Scientist: The target is a GyrI-like small molecule binding domain-containing protein: MTQEKTETDICCPEFDPTPWNKKIFNWKNKKFIKDNVFTFFYMPVNFAKVLGRMNKKMEAAQTESPDWMCLAEHTSGWNMDIYLAVDKEIPDAQNLEMNGDFASKVYEGSFKEIGNWGKDFASWCEKNNYKPAKTYLWYTTCPKCAKKYGKNYVVYVAEIEKA

The starting nanobody is: QVQLVESGGGLVQAGGSLTLSCVASGRDLRNYEIGWFRQAPGKEREFVAAIRWRNGSTNYADSVKGRFTISRDDAKNTVYLQMNSLKPEETAVYYCAAWYLPAFFLTERSASYWGQGTQVTVSS

In silico complex, binder last:
């Protein structure tokens, strides 16, 4: 019981930034399920609870999230939409697909750097003539796993338009 | 790169009104929230108001709710701050700020770009 709980406490694999740092890729019908997180002035409040109910739907469908990808979009100071990648439609979930060209860049460190990361990402897009139509944050690991691994990665993922 | 240029500051009597403008020169504001901080002499900068470009969602400091209105003009890449019923305590330099994809509070530290500021003086 105790050892099994300790093993299940390792909820996510260590993130590998190599496939995502400064990359361009194309999605055709990439599948997600959507939910929303209450935020207090942009600070997520019930993120773990919402992710837990989404994971239960994944478990019931006997599937896993490709790359453990969870994209976040802050839509206001009080709401953050999250999109969890899936490999098939999930019954009783809010299913959607994303299509198009995307750019991603990986950042490592404390969220105190969020202003600098945003500026750097915008500059990188401009320098490379990428036009970000919508940008998501991909939070790669939970705080517990980030402490265990000694690293925290955040990925900016933007749908881009041709110049 | 986004450059922010404020205008519209000046001298106004208590109870009066003033409109500040912030022109954002840049390619595309769809991923930005743009807003205002102010700094009174000897005080720290404080958040005033912000507007999310994509959907027009607004945030206001409690001290200005009901008196200040933030808005945007997409065609001009401009954010306006309408300040009504001004008080002498609101004398400050007002700074335009921009957040690329804001998260974790709209703070001075989390802002990506800053304007040079415009002086607002409210006389009693």
């Amino acid at each position: 019981m105790t050892q099994e709980k300790t093993e299940t406490d390792i909820c996510c694999p260590e993130f590998d930034p190599t496939p995502w740092n400064k990359k361009i890729f194309n999605w055709k019908n990439k599948k997600f399920i959507k939910d929303n997180v209450f935020t207090f002035f942009y600070m997520p409040v019930n993120f773990a609870k919402v992710l837990g109910r989404m994971n239960k739907k994944m478990e019931a469908a006997q599937t896993e999230s490709p790359d453990w990808m969870c994209l976040a979009e802050h839509t206001s100071g009080w709401n953050m939409d999250i999109y969890l990648a899936v490999d098939k439609e999930i019954p009783d979930a809010q299913n959607l697909e994303m299509n198009g060209d995307f750019a991603s860049k990986v950042y490592e460190g404390s969220f105190k750097e969020i202003g600098n990361w945003g500026k750097d990402f915008a500059s990188w897009c401009e320098k490379n003539n990428y036009k970000p139509a919508k940008t998501y944050l991909w939070y790669t690991t939970c705080p517990k796993c980030a402490k265990k691994y000694g690293k925290n990665y955040v990925v900016y993922v933007a749908e881009i338009e041709k110049a | 790169q986004v450059q922010l240029v404020e205008s519209g500051g000046g001298l106004v009597q208590a109870g009066g009104s003033l409109t500040l403008s912030c022109v954002a020169s840049g390619r595309d504001l769809r991923n930005y929230e743009i807003g205002w901080f102010r700094q009174a002499p000897g005080k720290e900068r404080e958040f005033v108001a912000a507007i999310r470009w994509r959907n027009g969602s607004t945030n206001y400091a409690d001290s200005v709710k009901g008196r200040f209105t933030i808005s945007r003009d997409d065609a001009k890449n401009t954010v306006y701050l309408q300040m009504n019923s001004l008080k002498p305590e609101e004398t400050a330099v007002y700074y335009c700020a921009a957040w690329y994809l804001p998260a974790f509070f709209l703070t001075e530290r989390s802002a990506s770009y800053w304007g040079q500021g415009t002086q607002v003086t409210v006389s009693s």

All structures and binding outcomes here are computed predictions, not measurements.

In the first trial, should we expect F104L to improve the binder? Numbered sequentially, F104 sits in CDR3, contacting target M43, P44, F111 and Y139, with a backbone hydrogen bond to Y42.

Colleague: No, expect a steep decline. The variant has no reliable pose. Leucine probably cannot fill this hydrophobic site as the aromatic ring does. The starting design remains the template, our best so far.

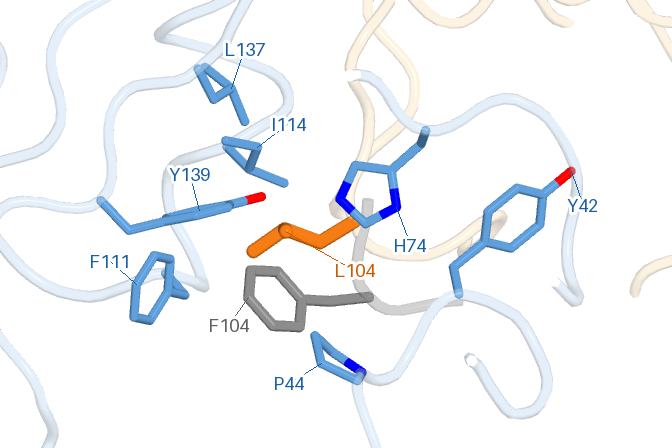
F104L near target Y42, F111 and Y139, with the old side chain gray, the new one orange and target residues blue. These views use one predicted model apiece and draw its polar contacts as dashes; some don't hold up in repeat predictions, and the text doesn't count them.

Scientist: In CDR1, N31 hydrogen-bonds to target T135 and the backbones of P132 and T135. Does N31D raise predicted binding?

Colleague: No, it is predicted to bind worse. Aspartate keeps the T135 bonds but loses P132, perhaps because it cannot donate a hydrogen bond to a backbone carbonyl. Binder Y100 and S112 also lose contacts.

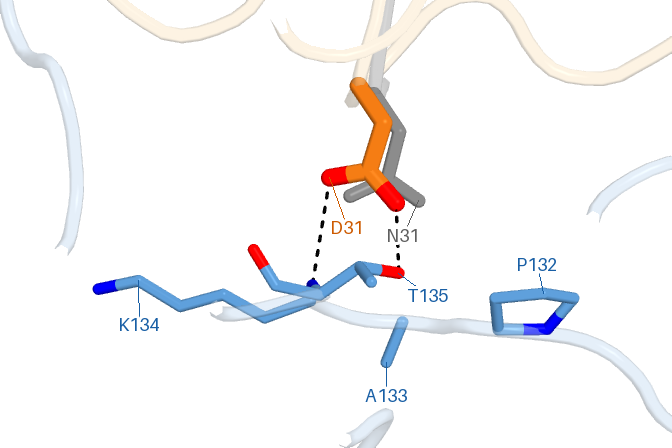
N31D beside target P132 through T135.

Scientist: R54 in CDR2 bonds to the target's A133 backbone and rests against K134. Is R54I predicted to be worse than the template?

Colleague: Yes, worse. Isoleucine makes no lasting contact, and binder N31 trades its T135 backbone bond for A133. This strand seems to favor arginine's reach and polar tip.

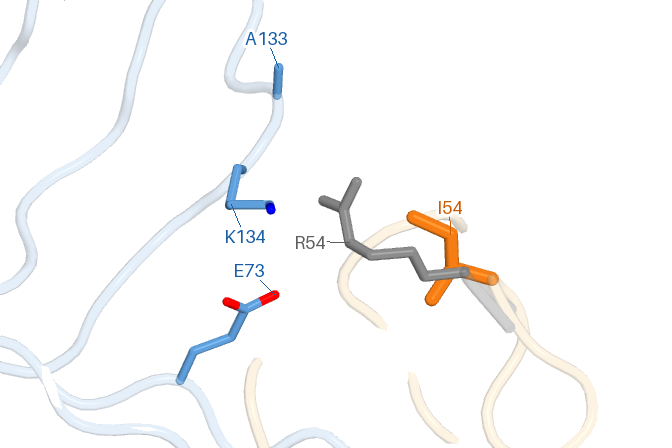
R54I near target E73, A133 and K134.

Scientist: P102 in CDR3 lies against target Y42. Does P102G leave predicted affinity intact?

Colleague: Predicted affinity actually increases, so this becomes the template. The contacts don't explain it: glycine has no stable partner, binder F47 and N59 leave target F41, and N31 loses a bond to T135. Removing proline's rigidity may let the loop settle better.

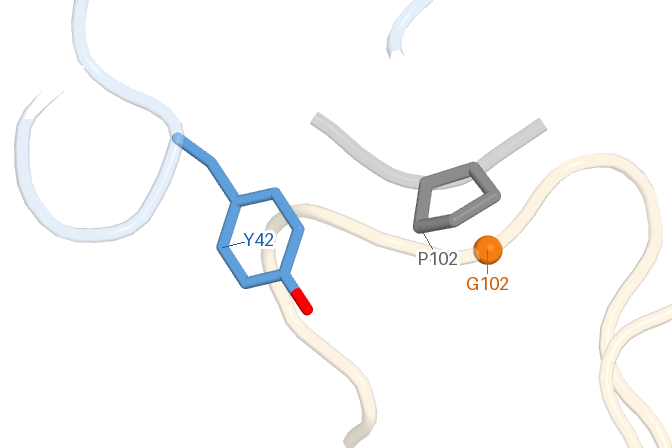
P102G beside target Y42.

Scientist: Y100 in CDR3 contacts target G118, F121, A122 and T135, and hydrogen-bonds to T135. Should we expect an improvement from Y100F?

Colleague: No, expect a large decline. The ring keeps its packing and adds target P132, but its bond to T135 goes, as does binder N31's to that backbone. The hydroxyl probably secures this polar network.

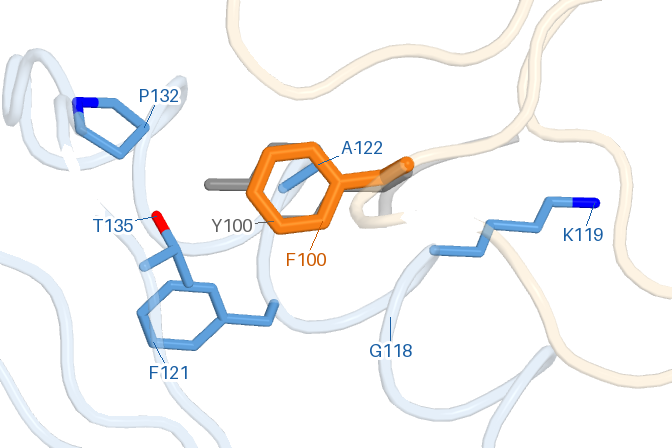
Y100F among target G118, F121, A122, P132 and T135.

Scientist: S112 in CDR3 just grazes target K119. Does S112W make modelled binding better?

Colleague: No, it is predicted to bind far worse, with no dependable pose. There is probably too little room for tryptophan against the target helix.

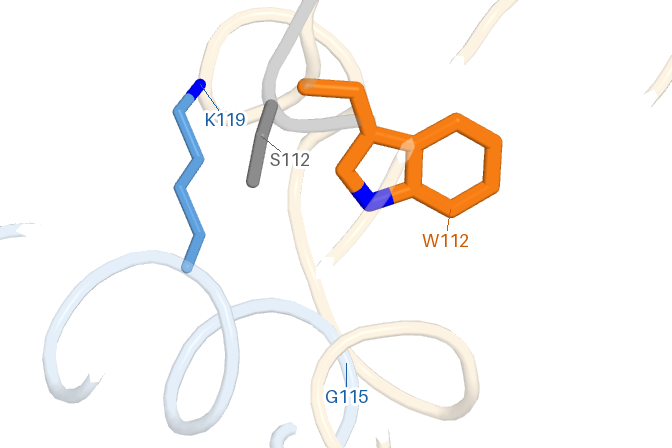
S112W overlaid on the earlier pose, near target G115 and K119.

Scientist: R52 in CDR2 hydrogen-bonds to the backbone of target H74. Is R52S a weaker binder in the predictions?

Colleague: Yes, much weaker, and its placement becomes uncertain. Serine is presumably too short to reach that strand.

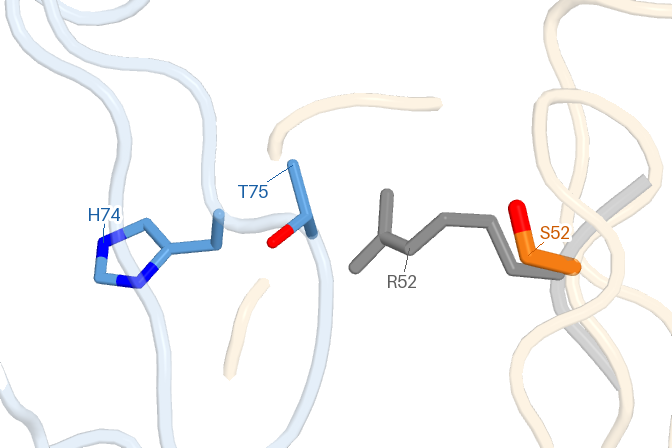
R52S overlaid on the earlier pose, near target H74 and T75.

Scientist: A103 in CDR3 only brushes target Y42. Is predicted affinity preserved with A103G?

Colleague: It actually rises, and A103G joins P102G in the template. Glycine brushes Y42 just as lightly, so contacts offer no explanation. Extra backbone freedom might help seat neighboring F104.

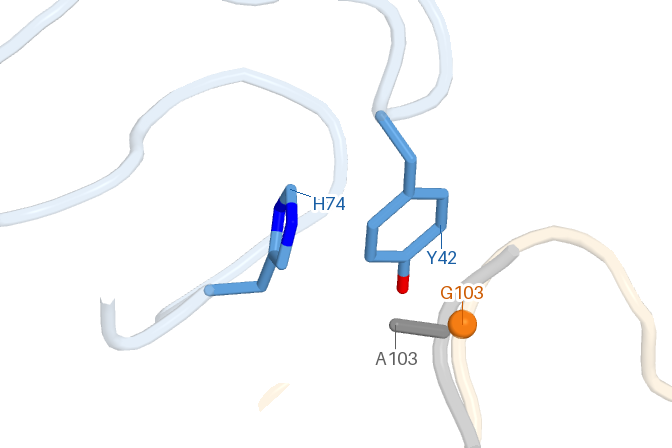
A103G near target Y42 and H74.

Scientist: Binder Y100 now also touches target P132 and still bonds to T135. If we introduce Y100S, should we expect a gain?

Colleague: No, expect a severe decline, without a trustworthy pose. Serine offers a hydroxyl but lacks the ring's reach and packing. Together with Y100F, this suggests the site needs both ring and hydroxyl.

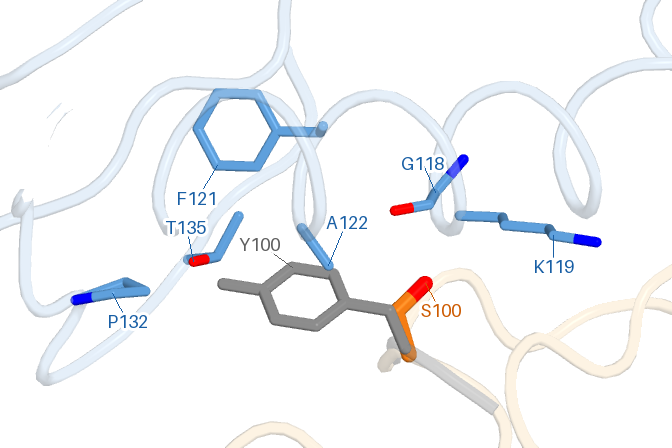
Y100S overlaid on the earlier pose, near target G118, F121, A122 and T135.

Scientist: S110 in CDR3 sits against target G115 and N116. Does S110Y strengthen predicted binding?

Colleague: No, predicted binding weakens. Tyrosine keeps those contacts and bonds to the target's K112 backbone, while binder N31 and R52 gain contacts too. The contacts don't account for the decline, though bulk beside the helix may carry a cost.

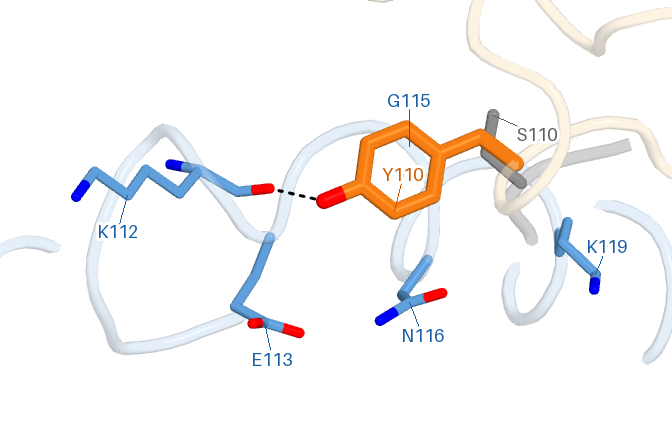
S110Y beside target K112, G115 and N116.

Scientist: L106 in CDR3 has no consistent target contact in this template. Is L106Y predicted to be worse?

Colleague: No, it's better, and we carry it forward. Tyrosine packs against target F41 and Y42. Binder E33 and R52 gain hydrogen bonds to Y42, and E33 also packs against it, although S110 eases off target G115. The ring likely suits this aromatic loop and steadies Y42 for its polar partners.

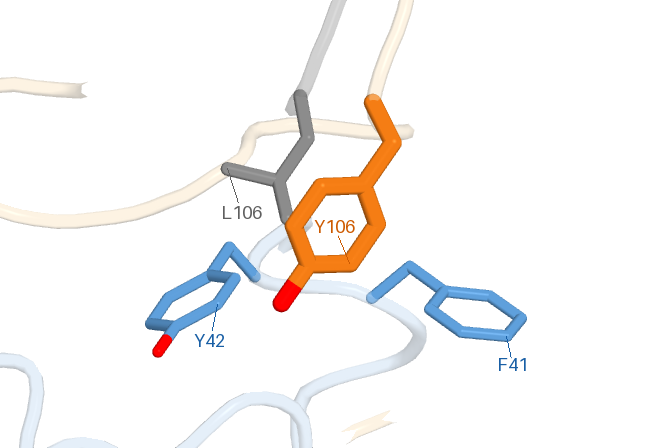
L106Y beside target F41 and Y42, with the old binder overlaid on the new pose.

Scientist: Binder S110 now only skims target I114 and G115. Does predicted affinity hold with S110N?

Colleague: No, it drops sharply in the prediction. The pose shifts, asparagine finds no steady partner, and binder Q1 and E33 lose target E126 and Y42, respectively. Both replacements are larger than serine, so smallness may matter, though size alone doesn't explain why asparagine costs more than tyrosine.

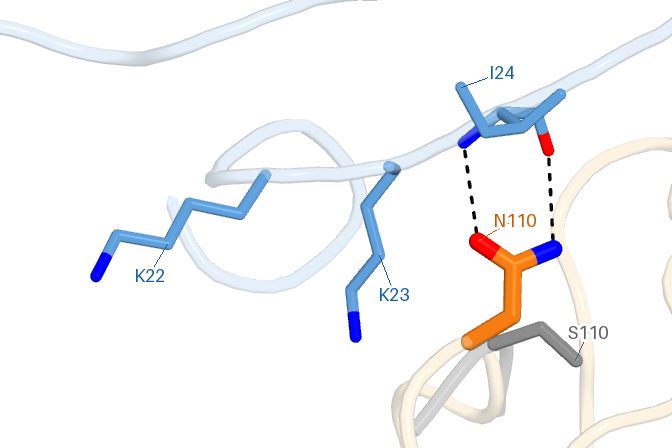
S110N with the old binder overlaid on the new pose, showing target K22, K23 and I24.

Scientist: R30 in CDR1 contacts target A133 and forms a salt bridge with E161, while lying near positively charged K131. Should we expect R30G to help?

Colleague: No, expect a large decline, with no convincing pose. The salt bridge and packing probably outweigh any repulsion from K131, and glycine may also loosen the loop.

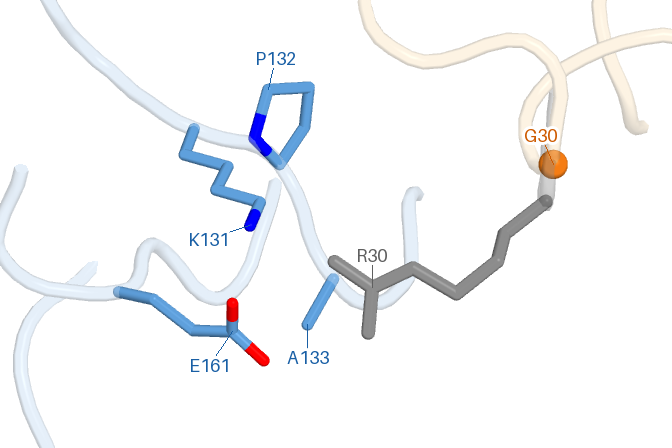
R30G overlaid on the earlier pose, near target K131, A133 and E161.

Scientist: Binder N31 currently bonds to the backbones of target P132 and T135. Does N31H improve predicted binding?

Colleague: No, it is predicted to bind much worse, and no pose is reliable. Histidine can form hydrogen bonds, but its ring may not fit where the compact amide does.

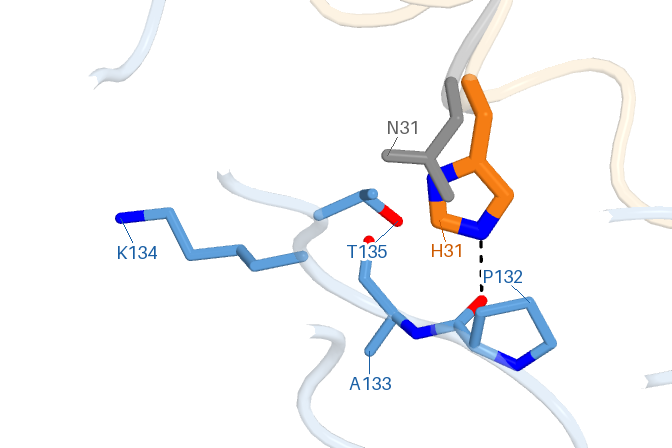
N31H beside target P132 through T135.

Scientist: With N31 making those same bonds, is N31E predicted to be worse than the template?

Colleague: Yes, worse. Glutamate bonds to target T135 and its backbone and lies against P132 and K134, but, like aspartate, loses the P132 backbone bond. Binder S57 and Y100 gain contacts, while E33 and R52 lose some with target Y42, and R54 approaches like-charged K134. All the replacements point toward a small, neutral amide here.

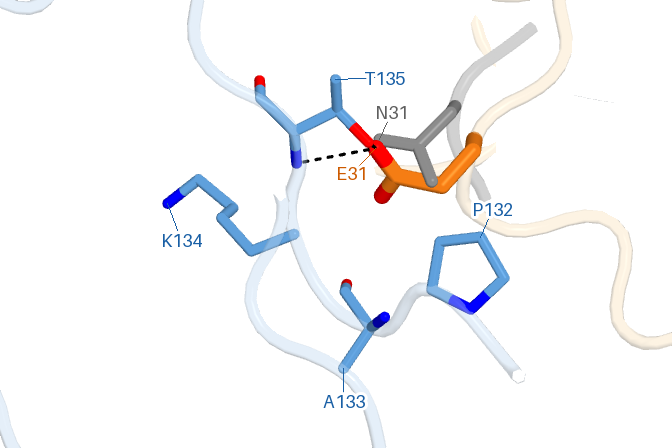
N31E beside target P132 through T135.

Scientist: Which design is best overall?

Colleague: P102G+A103G+L106Y, predicted to bind far better than the start, with a confidently modelled interface: QVQLVESGGGLVQAGGSLTLSCVASGRDLRNYEIGWFRQAPGKEREFVAAIRWRNGSTNYADSVKGRFTISRDDAKNTVYLQMNSLKPEETAVYYCAAWYLGGFFYTERSASYWGQGTQVTVSS

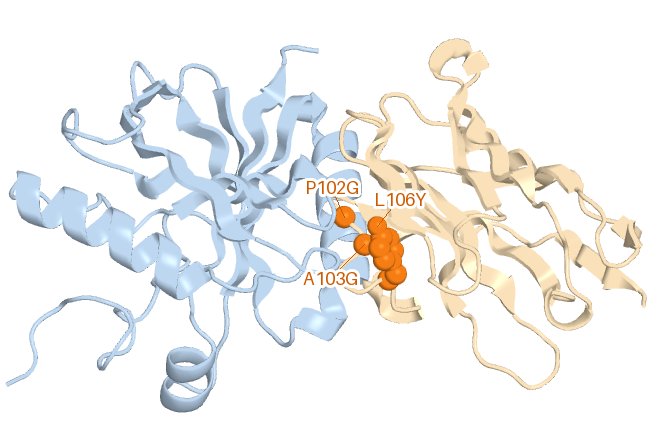
The final complex, with the target pale blue, the binder pale orange and side chains that differ from the start as orange spheres.

Scientist: What does this target want from a binder?

Colleague: The predictions favor an aromatic CDR3. Binder F104 fills the site around target M43, F111 and L137, Y106 covers F41 and Y42, and Y100 supplies both a ring against the helix and a hydroxyl for T135. Binder L101 and F105 add packing, and R109 pairs with target E113, though no trial tests those positions.

Along the target's strands, the predictions favor long, charged arginines at binder positions 30, 52 and 54, for E161 and the backbone at H74 and A133, with asparagine at 31. They also favor glycine at 102 and 103, perhaps for flexibility, and serine at 110 and 112.

They argue against shortening those arginines, trimming Y100 or F104, putting an acid or histidine at 31, and adding bulk at 110 or 112, even when it brings extra contacts.